Side-chain changes in a minibinder for a CENP-V/GFA domain-containing protein

The target is a CENP-V/GFA domain-containing protein, or possibly one domain of it.

Target sequence: MESLPEAHPQEDIYEGGCACGALRFRAQGVPKRVGLCHCMTCRRIHGSAFGSYAIYEHDDVEWSGATQAWLSSELGRRHFCPVCGSVAYMEYGDRSEIDMPLGAFDQTGIFEPTYELYCCRKEPWLPRGVRTEFDMDRD

Starting binder sequence: QLPKDKVFPDKDIKKVIKKIIKFRSGGDPSAYLDKSEEELQDIIKKVMGNDFTEAELKNMAKVFIKYVEENAQ

A model of the two together, with the target as the first chain:
Amino acid sequence: MESLPEAHPQEDIYEGGCACGALRFRAQGVPKRVGLCHCMTCRRIHGSAFGSYAIYEHDDVEWSGATQAWLSSELGRRHFCPVCGSVAYMEYGDRSEIDMPLGAFDQTGIFEPTYELYCCRKEPWLPRGVRTEFDMDRD
Amino acid sequence: QLPKDKVFPDKDIKKVIKKIIKFRSGGDPSAYLDKSEEELQDIIKKVMGNDFTEAELKNMAKVFIKYVEENAQ
Repeated sequence: MESLPEAHPQEDIYEGGCACGALRFRAQGVPKRVGLCHCMTCRRIHGSAFGSYAIYEHDDVEWSGATQAWLSSELGRRHFCPVCGSVAYMEYGDRSEIDMPLGAFDQTGIFEPTYELYCCRKEPWLPRGVRTEFDMDRD
Repeated sequence: QLPKDKVFPDKDIKKVIKKIIKFRSGGDPSAYLDKSEEELQDIIKKVMGNDFTEAELKNMAKVFIKYVEENAQ
């Protein structure tokens, strides 16, 4: 019984989309990082205590379907499904990275967050000391 | 309905300030030498969004002024 080469994570394709199926994506490989954000914007757009994101190089993700965009700030453009309202992704003005909500991936349990942003806004009932915590942005 | 005020260390505020300066003026802090505290509060709010209270914005603007004075040519 000889060992087989372990599958290379960069060759995997991860798929997902919005709740109604009007928007779909394909993400190539594992994300650069996975994190939570407790900022007021993320809480409000997700209707949740926080947002959760897999961060990709913009070129590693292909979306299909037409989004509705919102400039939540000068730094960030947020995209939504115009049919069902799902949060689709966020992109920065320089288009270097694309923030993919974990809830949009078809598979569950495949990515584990390692850091949390804007913990100054974190709900007190959420556990502390589990991940690297930043009061505001990352270093 | 607004989040509670926080006192952020200057080092954390400076990270935000550097991000704003890089985004808006290509990293040139001298573009901000003529800005009032009130104008800097508005700039922070526009660039970063509505994640800071008025008290937090006031403090961040004061750090912004000091940062610009120390780093502008």

All structures and binding effects described here are computed predictions, not measurements.

Q: What happens when the binder's first helix takes the change Lys15Tyr?

A: The change is predicted to be neutral. Lys15 forms a salt bridge with target Asp139, whereas tyrosine lies against target Arg138 and Asp139 and hydrogen-bonds to the backbone of the former. The new contacts may simply offset the lost charge pair. The starting sequence remains the working design.

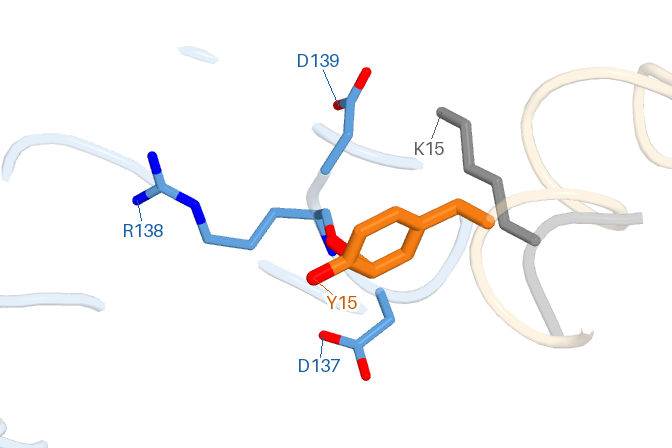
Lys15Tyr beside target Asp137, Arg138 and Asp139, with the old side chain gray, the new one orange and target residues blue. Throughout, dashed lines are the polar contacts of just the one model drawn; the text goes by what most predictions agree on, which may be fewer bonds.

Q: How does Pro3Tyr + Val16Ser + Glu56Leu fare?

A: Predicted affinity decreases, and the changes are dropped. In the working design, Pro3 rests on target Met40 and Arg121, Val16 touches target Met136, and Glu56 pairs with target Arg121. The variant cannot be placed reliably, so its contacts are unknown. Losing a nonpolar contact or the salt bridge could be responsible.

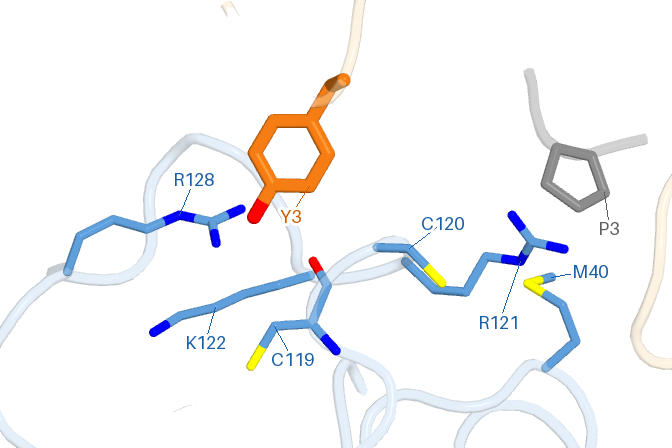
Pro3Tyr, laid onto the earlier design's pose, near target Met40, Cys120 and Arg121.

Q: What about Lys6Phe + Phe23His + Asp51Asn?

A: Predicted affinity rises sharply, and this becomes the working design. Phe6 keeps the lysine's contact with target Cys120 and also reaches target Asp135. His23, in the first helix, lies against target Glu74 and Leu75 as phenylalanine does, but adds a hydrogen bond to the glutamate. In a binder loop, Asn51 preserves the aspartate's contacts, including hydrogen bonds to the backbone of target Met40 and Thr41, and gains one to that threonine's side chain.

Adding contacts while preserving old ones plausibly explains the gain, even though binder Met48 loses touch with target Leu75. No single change can be given the credit.

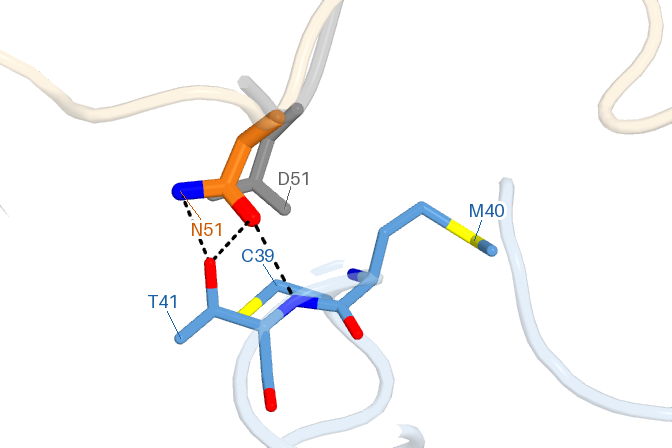
Asp51Asn with target Cys39, Met40 and Thr41.

Q: Where does Asn51Glu + Glu56Asn + Met60Ala lead?

A: It underperforms badly in silico and is set aside. No dependable bound arrangement emerges. Glutamate is longer than Asn51 and lacks its side-chain hydrogen-bond donor, while Asn56 has no charge to pair with target Arg121. Either could matter, as could an effect on the fold from Met60, which has no consistent target contact.

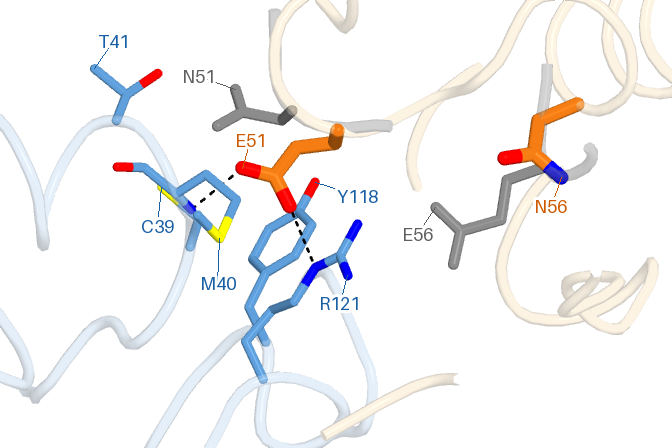
Asn51Glu and Glu56Asn with target Cys39, Met40, Thr41, Tyr118 and Arg121.

Q: Suppose the round brings Phe8Ile + Phe52Ile + Glu56Leu?

A: Predicted affinity falls steeply, so none is kept. Both phenylalanines sit in loops and touch target Met136, with Phe8 also meeting target Cys120 and Phe52 target Tyr118. The variant has no reliable placement. Isoleucine may cover these surfaces less well than a broad ring, but the salt bridge from Glu56 goes too, which could alone account for the result.

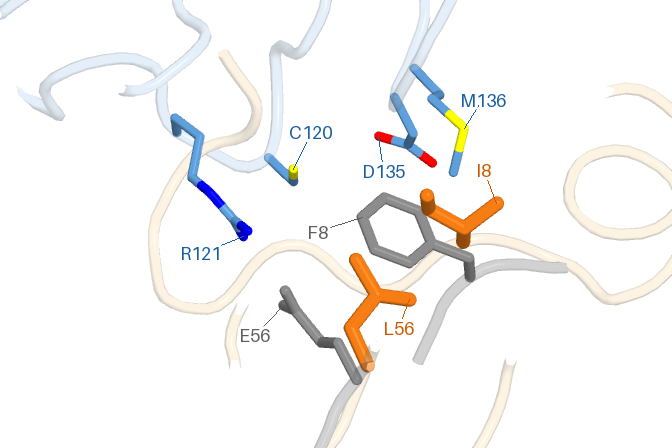
Phe8Ile and Glu56Leu, laid onto the earlier design's pose, with target Cys120, Arg121, Asp135 and Met136.

Q: What does Gly49Gln do in the loop after the third helix?

A: It is predicted to be strongly deleterious, and glycine stays. Gly49 only grazes target Ser72 and Ser73, while glutamine presses against both and against target Thr41. These added contacts do not explain the loss. Perhaps the loop needs glycine's small size or its freedom to adopt unusual backbone angles.

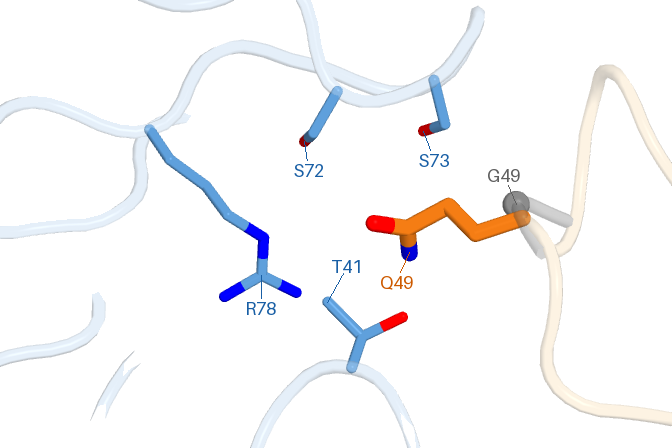
Gly49Gln among target Thr41, Ser72, Ser73 and Arg78.

Q: And next door, Asn50Asp?

A: Predicted affinity is essentially unchanged, and Asn50 is retained. Either residue merely brushes target Met40, Thr41 and Arg44. The new negative charge forms no salt bridge with that arginine, which may be why it matters so little.

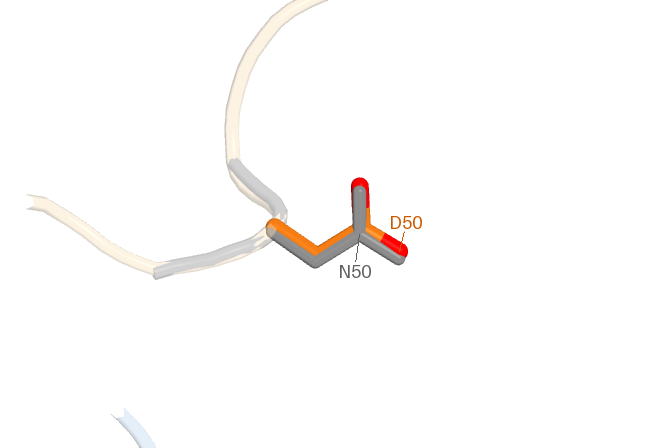
Asn50Asp, with no target residue close enough to be drawn.

Q: How does Gln1Gly + Leu2Met + Val16Leu compare?

A: It outperforms the working design in silico and replaces it. Gly1 comes lightly against target Arg44, where glutamine has no lasting contact, and position 2 stays unengaged. Leu16 meets target Met136 just as valine does, and binder Met48 regains target Leu75. The longer leucine may fit the target's methionine more snugly, though this round does not isolate it.

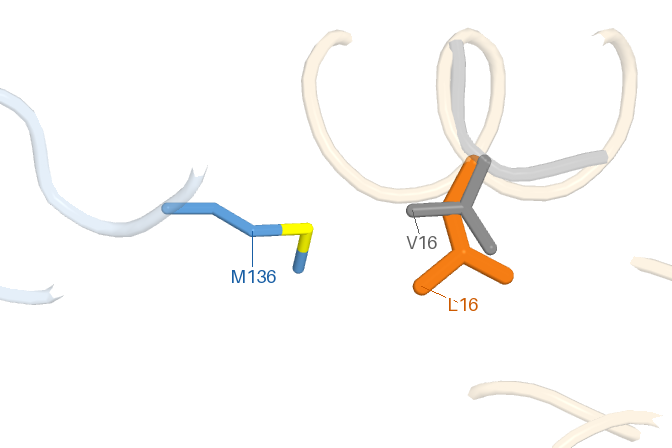
Val16Leu beside target Met136.

Q: What follows from Pro9Val + Lys46His + Val47Tyr?

A: The variant is inferior by the score and is not kept. In the third helix, Lys46 shares a backbone-to-backbone hydrogen bond with target Glu74, which His46 lacks. Tyr47 keeps the valine's contact with target Leu75 and extends to Glu74, while Val9 loses the proline's faint touch on target Asp135. A disturbed fit along this helix may outweigh the hydrogen bonds that appear elsewhere.

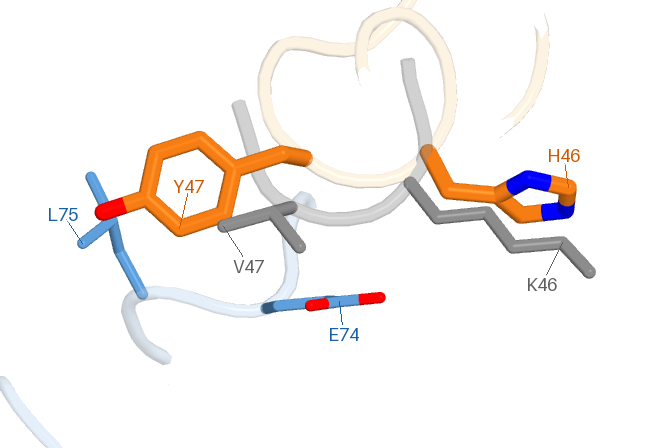
Val47Tyr and Lys46His with target Glu74 and Leu75.

Q: What is the effect of Pro3Gln + Asp12Ser + Arg24Lys?

A: Predicted affinity decreases greatly, and the working design stands. Gln3 gives up the proline's contacts with target Met40 and Arg121. Ser12, in the first helix, removes a negative charge close to target Asp135, but also most of the contact with target Met136. Lys24 preserves the salt bridge to target Glu74, so lost packing at positions 3 and 12 seems the likelier cause.

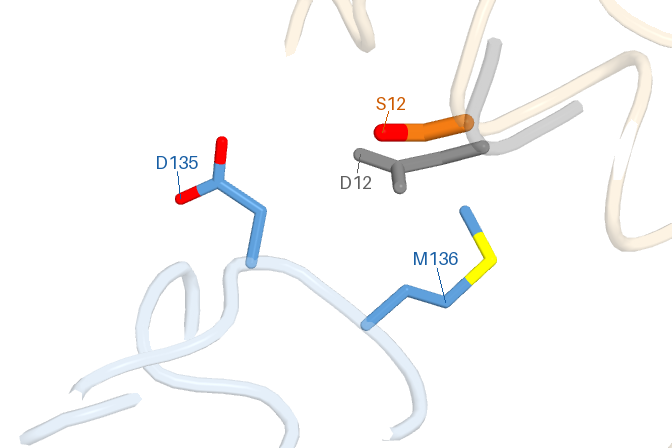
Asp12Ser near target Asp135 and Met136.

Q: How does the design respond to Ile17Val?

A: The two versions are level by the score, and Ile17 stays. Neither side chain at this first-helix position steadily contacts the target, so trimming one carbon probably leaves the interface as it is.

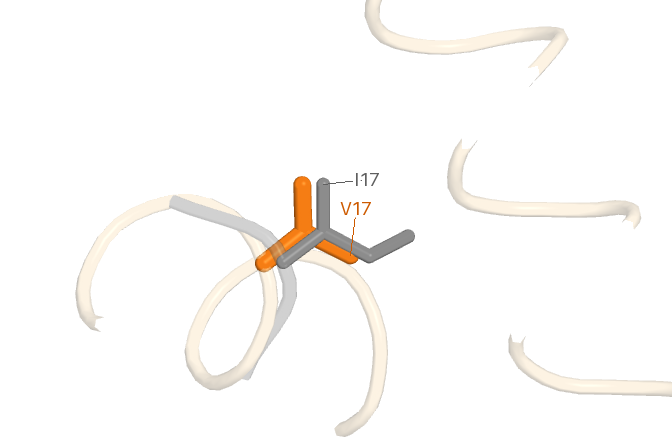
Ile17Val, with no target residue near enough to show.

Q: What comes of Pro3Leu + Phe6Glu + Met48Ala?

A: The combination is far inferior by the score and is discarded. Leu3 retains the proline's partners. Glu6 still touches target Cys120 but loses target Asp135, whose like charge may repel it. In the third helix, Ala48 no longer reaches target Leu75 and only skims target Ser73. Positions 6 and 48 are the more obvious suspects, but their effects cannot be separated.

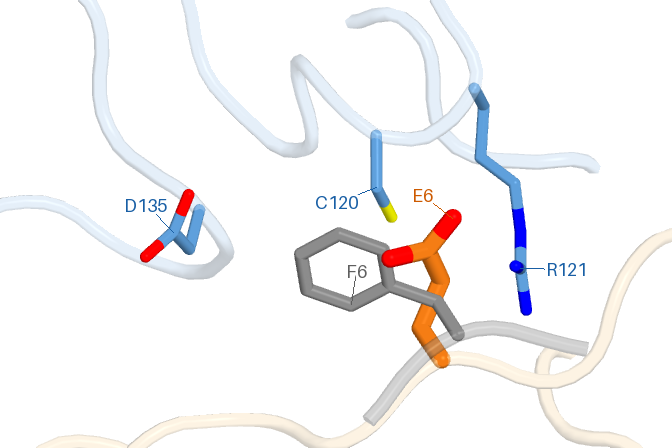
Phe6Glu with target Cys120, Arg121 and Asp135.

Q: What if Glu54Lys reverses a charge in the fourth helix?

A: Predicted affinity holds about steady, and the change is not adopted. Neither residue engages the target in a lasting way. A hydrogen bond appears between the binder's Gly1 backbone and target Arg44, without evident benefit.

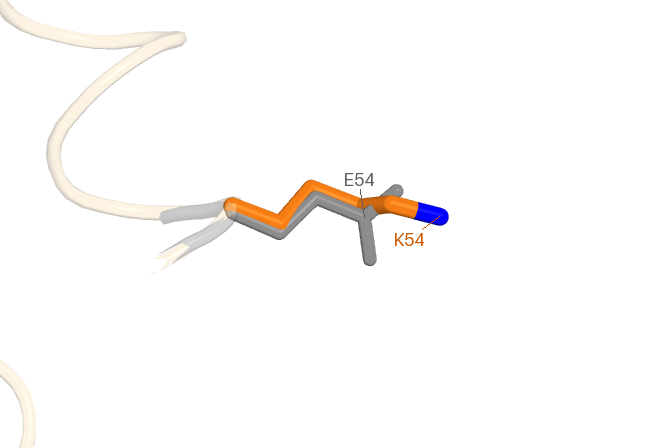
Glu54Lys, with no target residue within drawing distance.

Q: What does Pro9Ser do in the loop before the first helix?

A: Predicted affinity increases, and Ser9 joins the working design. Proline lightly touches target Asp135, while serine has no stable target contact. The bond from binder Gly1 to target Arg44 appears again, but it also accompanies the neutral Glu54Lys, so the contacts do not explain the gain. Serine may let the loop carrying Phe6 and Phe8 settle more comfortably.

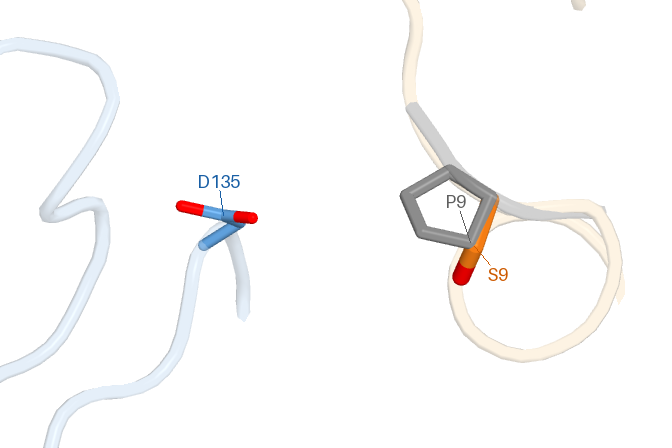
Pro9Ser near target Asp135.

Q: How does Glu56Leu fare by itself?

A: Predicted affinity falls a long way, so Glu56 remains. Leucine cannot form the salt bridge from the fourth helix to target Arg121, and the variant cannot be positioned with confidence. This suggests that the charge pair is an anchor, and that its loss may contribute in the three earlier rounds that replace Glu56.

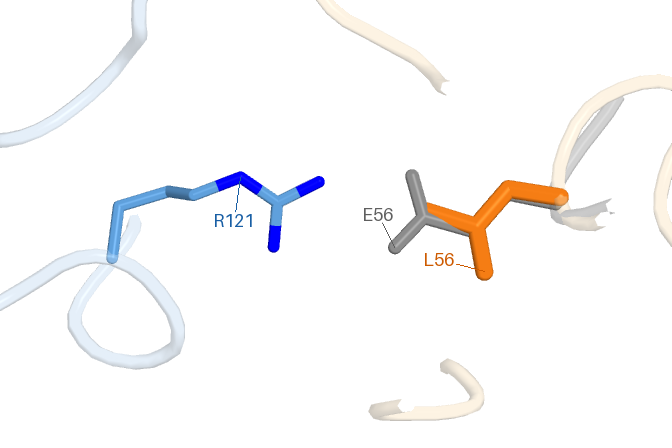
Glu56Leu beside target Arg121.

Q: What happens with Val47Pro?

A: It underperforms by a wide margin in silico, and valine is kept. Val47 sits against target Leu75, whereas proline makes only glancing contact with target Ser72 through Leu75. Binder His23 and Lys46 both lose their hydrogen bonds to target Glu74. Proline lacks a backbone amide hydrogen and probably distorts the third helix.

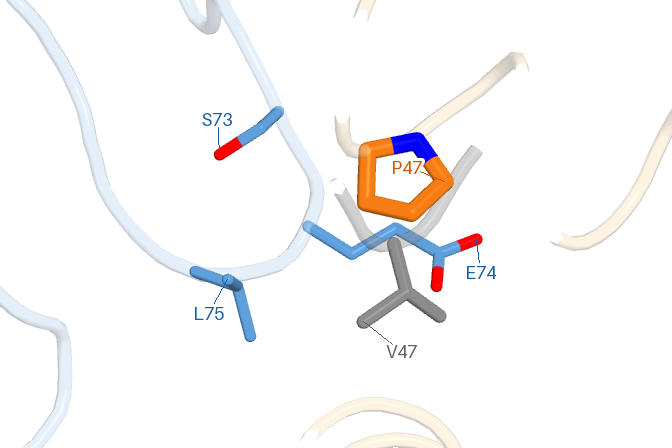
Val47Pro with target Ser73, Glu74 and Leu75.

Q: What if Arg24Asp reverses a charge in the first helix?

A: The change is predicted to be highly deleterious and is rejected. Arg24 forms a salt bridge with target Glu74, and aspartate puts a like charge there instead. Binder Lys46 picks up a salt bridge to the same glutamate, but apparently cannot compensate.

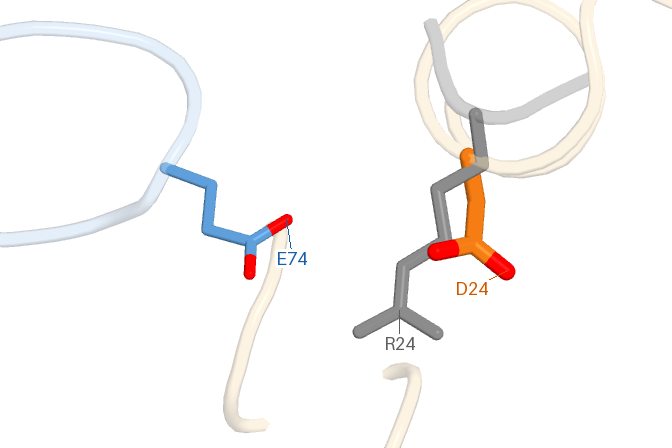
Arg24Asp beside target Glu74.

The best design overall carries Gln1Gly + Leu2Met + Lys6Phe + Pro9Ser + Val16Leu + Phe23His + Asp51Asn. It is far superior to the start by the score, and its interface is modelled with confidence.

Final binder sequence: GMPKDFVFSDKDIKKLIKKIIKHRSGGDPSAYLDKSEEELQDIIKKVMGNNFTEAELKNMAKVFIKYVEENAQ

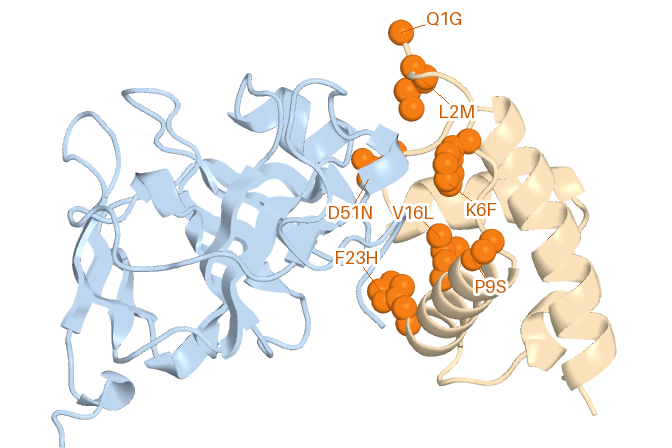
The whole final complex, with the target pale blue, the binder pale orange and side chains that differ from the start as orange spheres.

Against this target, the predictions favor complementary charges, most clearly an acid at binder position 56 for target Arg121 and a base at 24 for target Glu74. They also favor glycine at 49, serine over proline at 9, and valine at 47 against target Leu75.

With less certainty, because the evidence comes from grouped changes, they favor hydrogen-bonding side chains at 23 and 51, with histidine facing target Glu74 and asparagine facing target Thr41. The same caution applies to the nonpolar contacts: binder Phe8, Leu16 and Phe52 around target Met136, Phe6 on target Cys120, Pro3 on target Met40, and Met48 on target Leu75.

Binder positions 15, 17, 50 and 54 tolerate the changes tried. The predictions argue against removing the charge at 56, placing an acid at 24, putting proline at 47, or adding bulk at 49, even when that bulk brings more contact.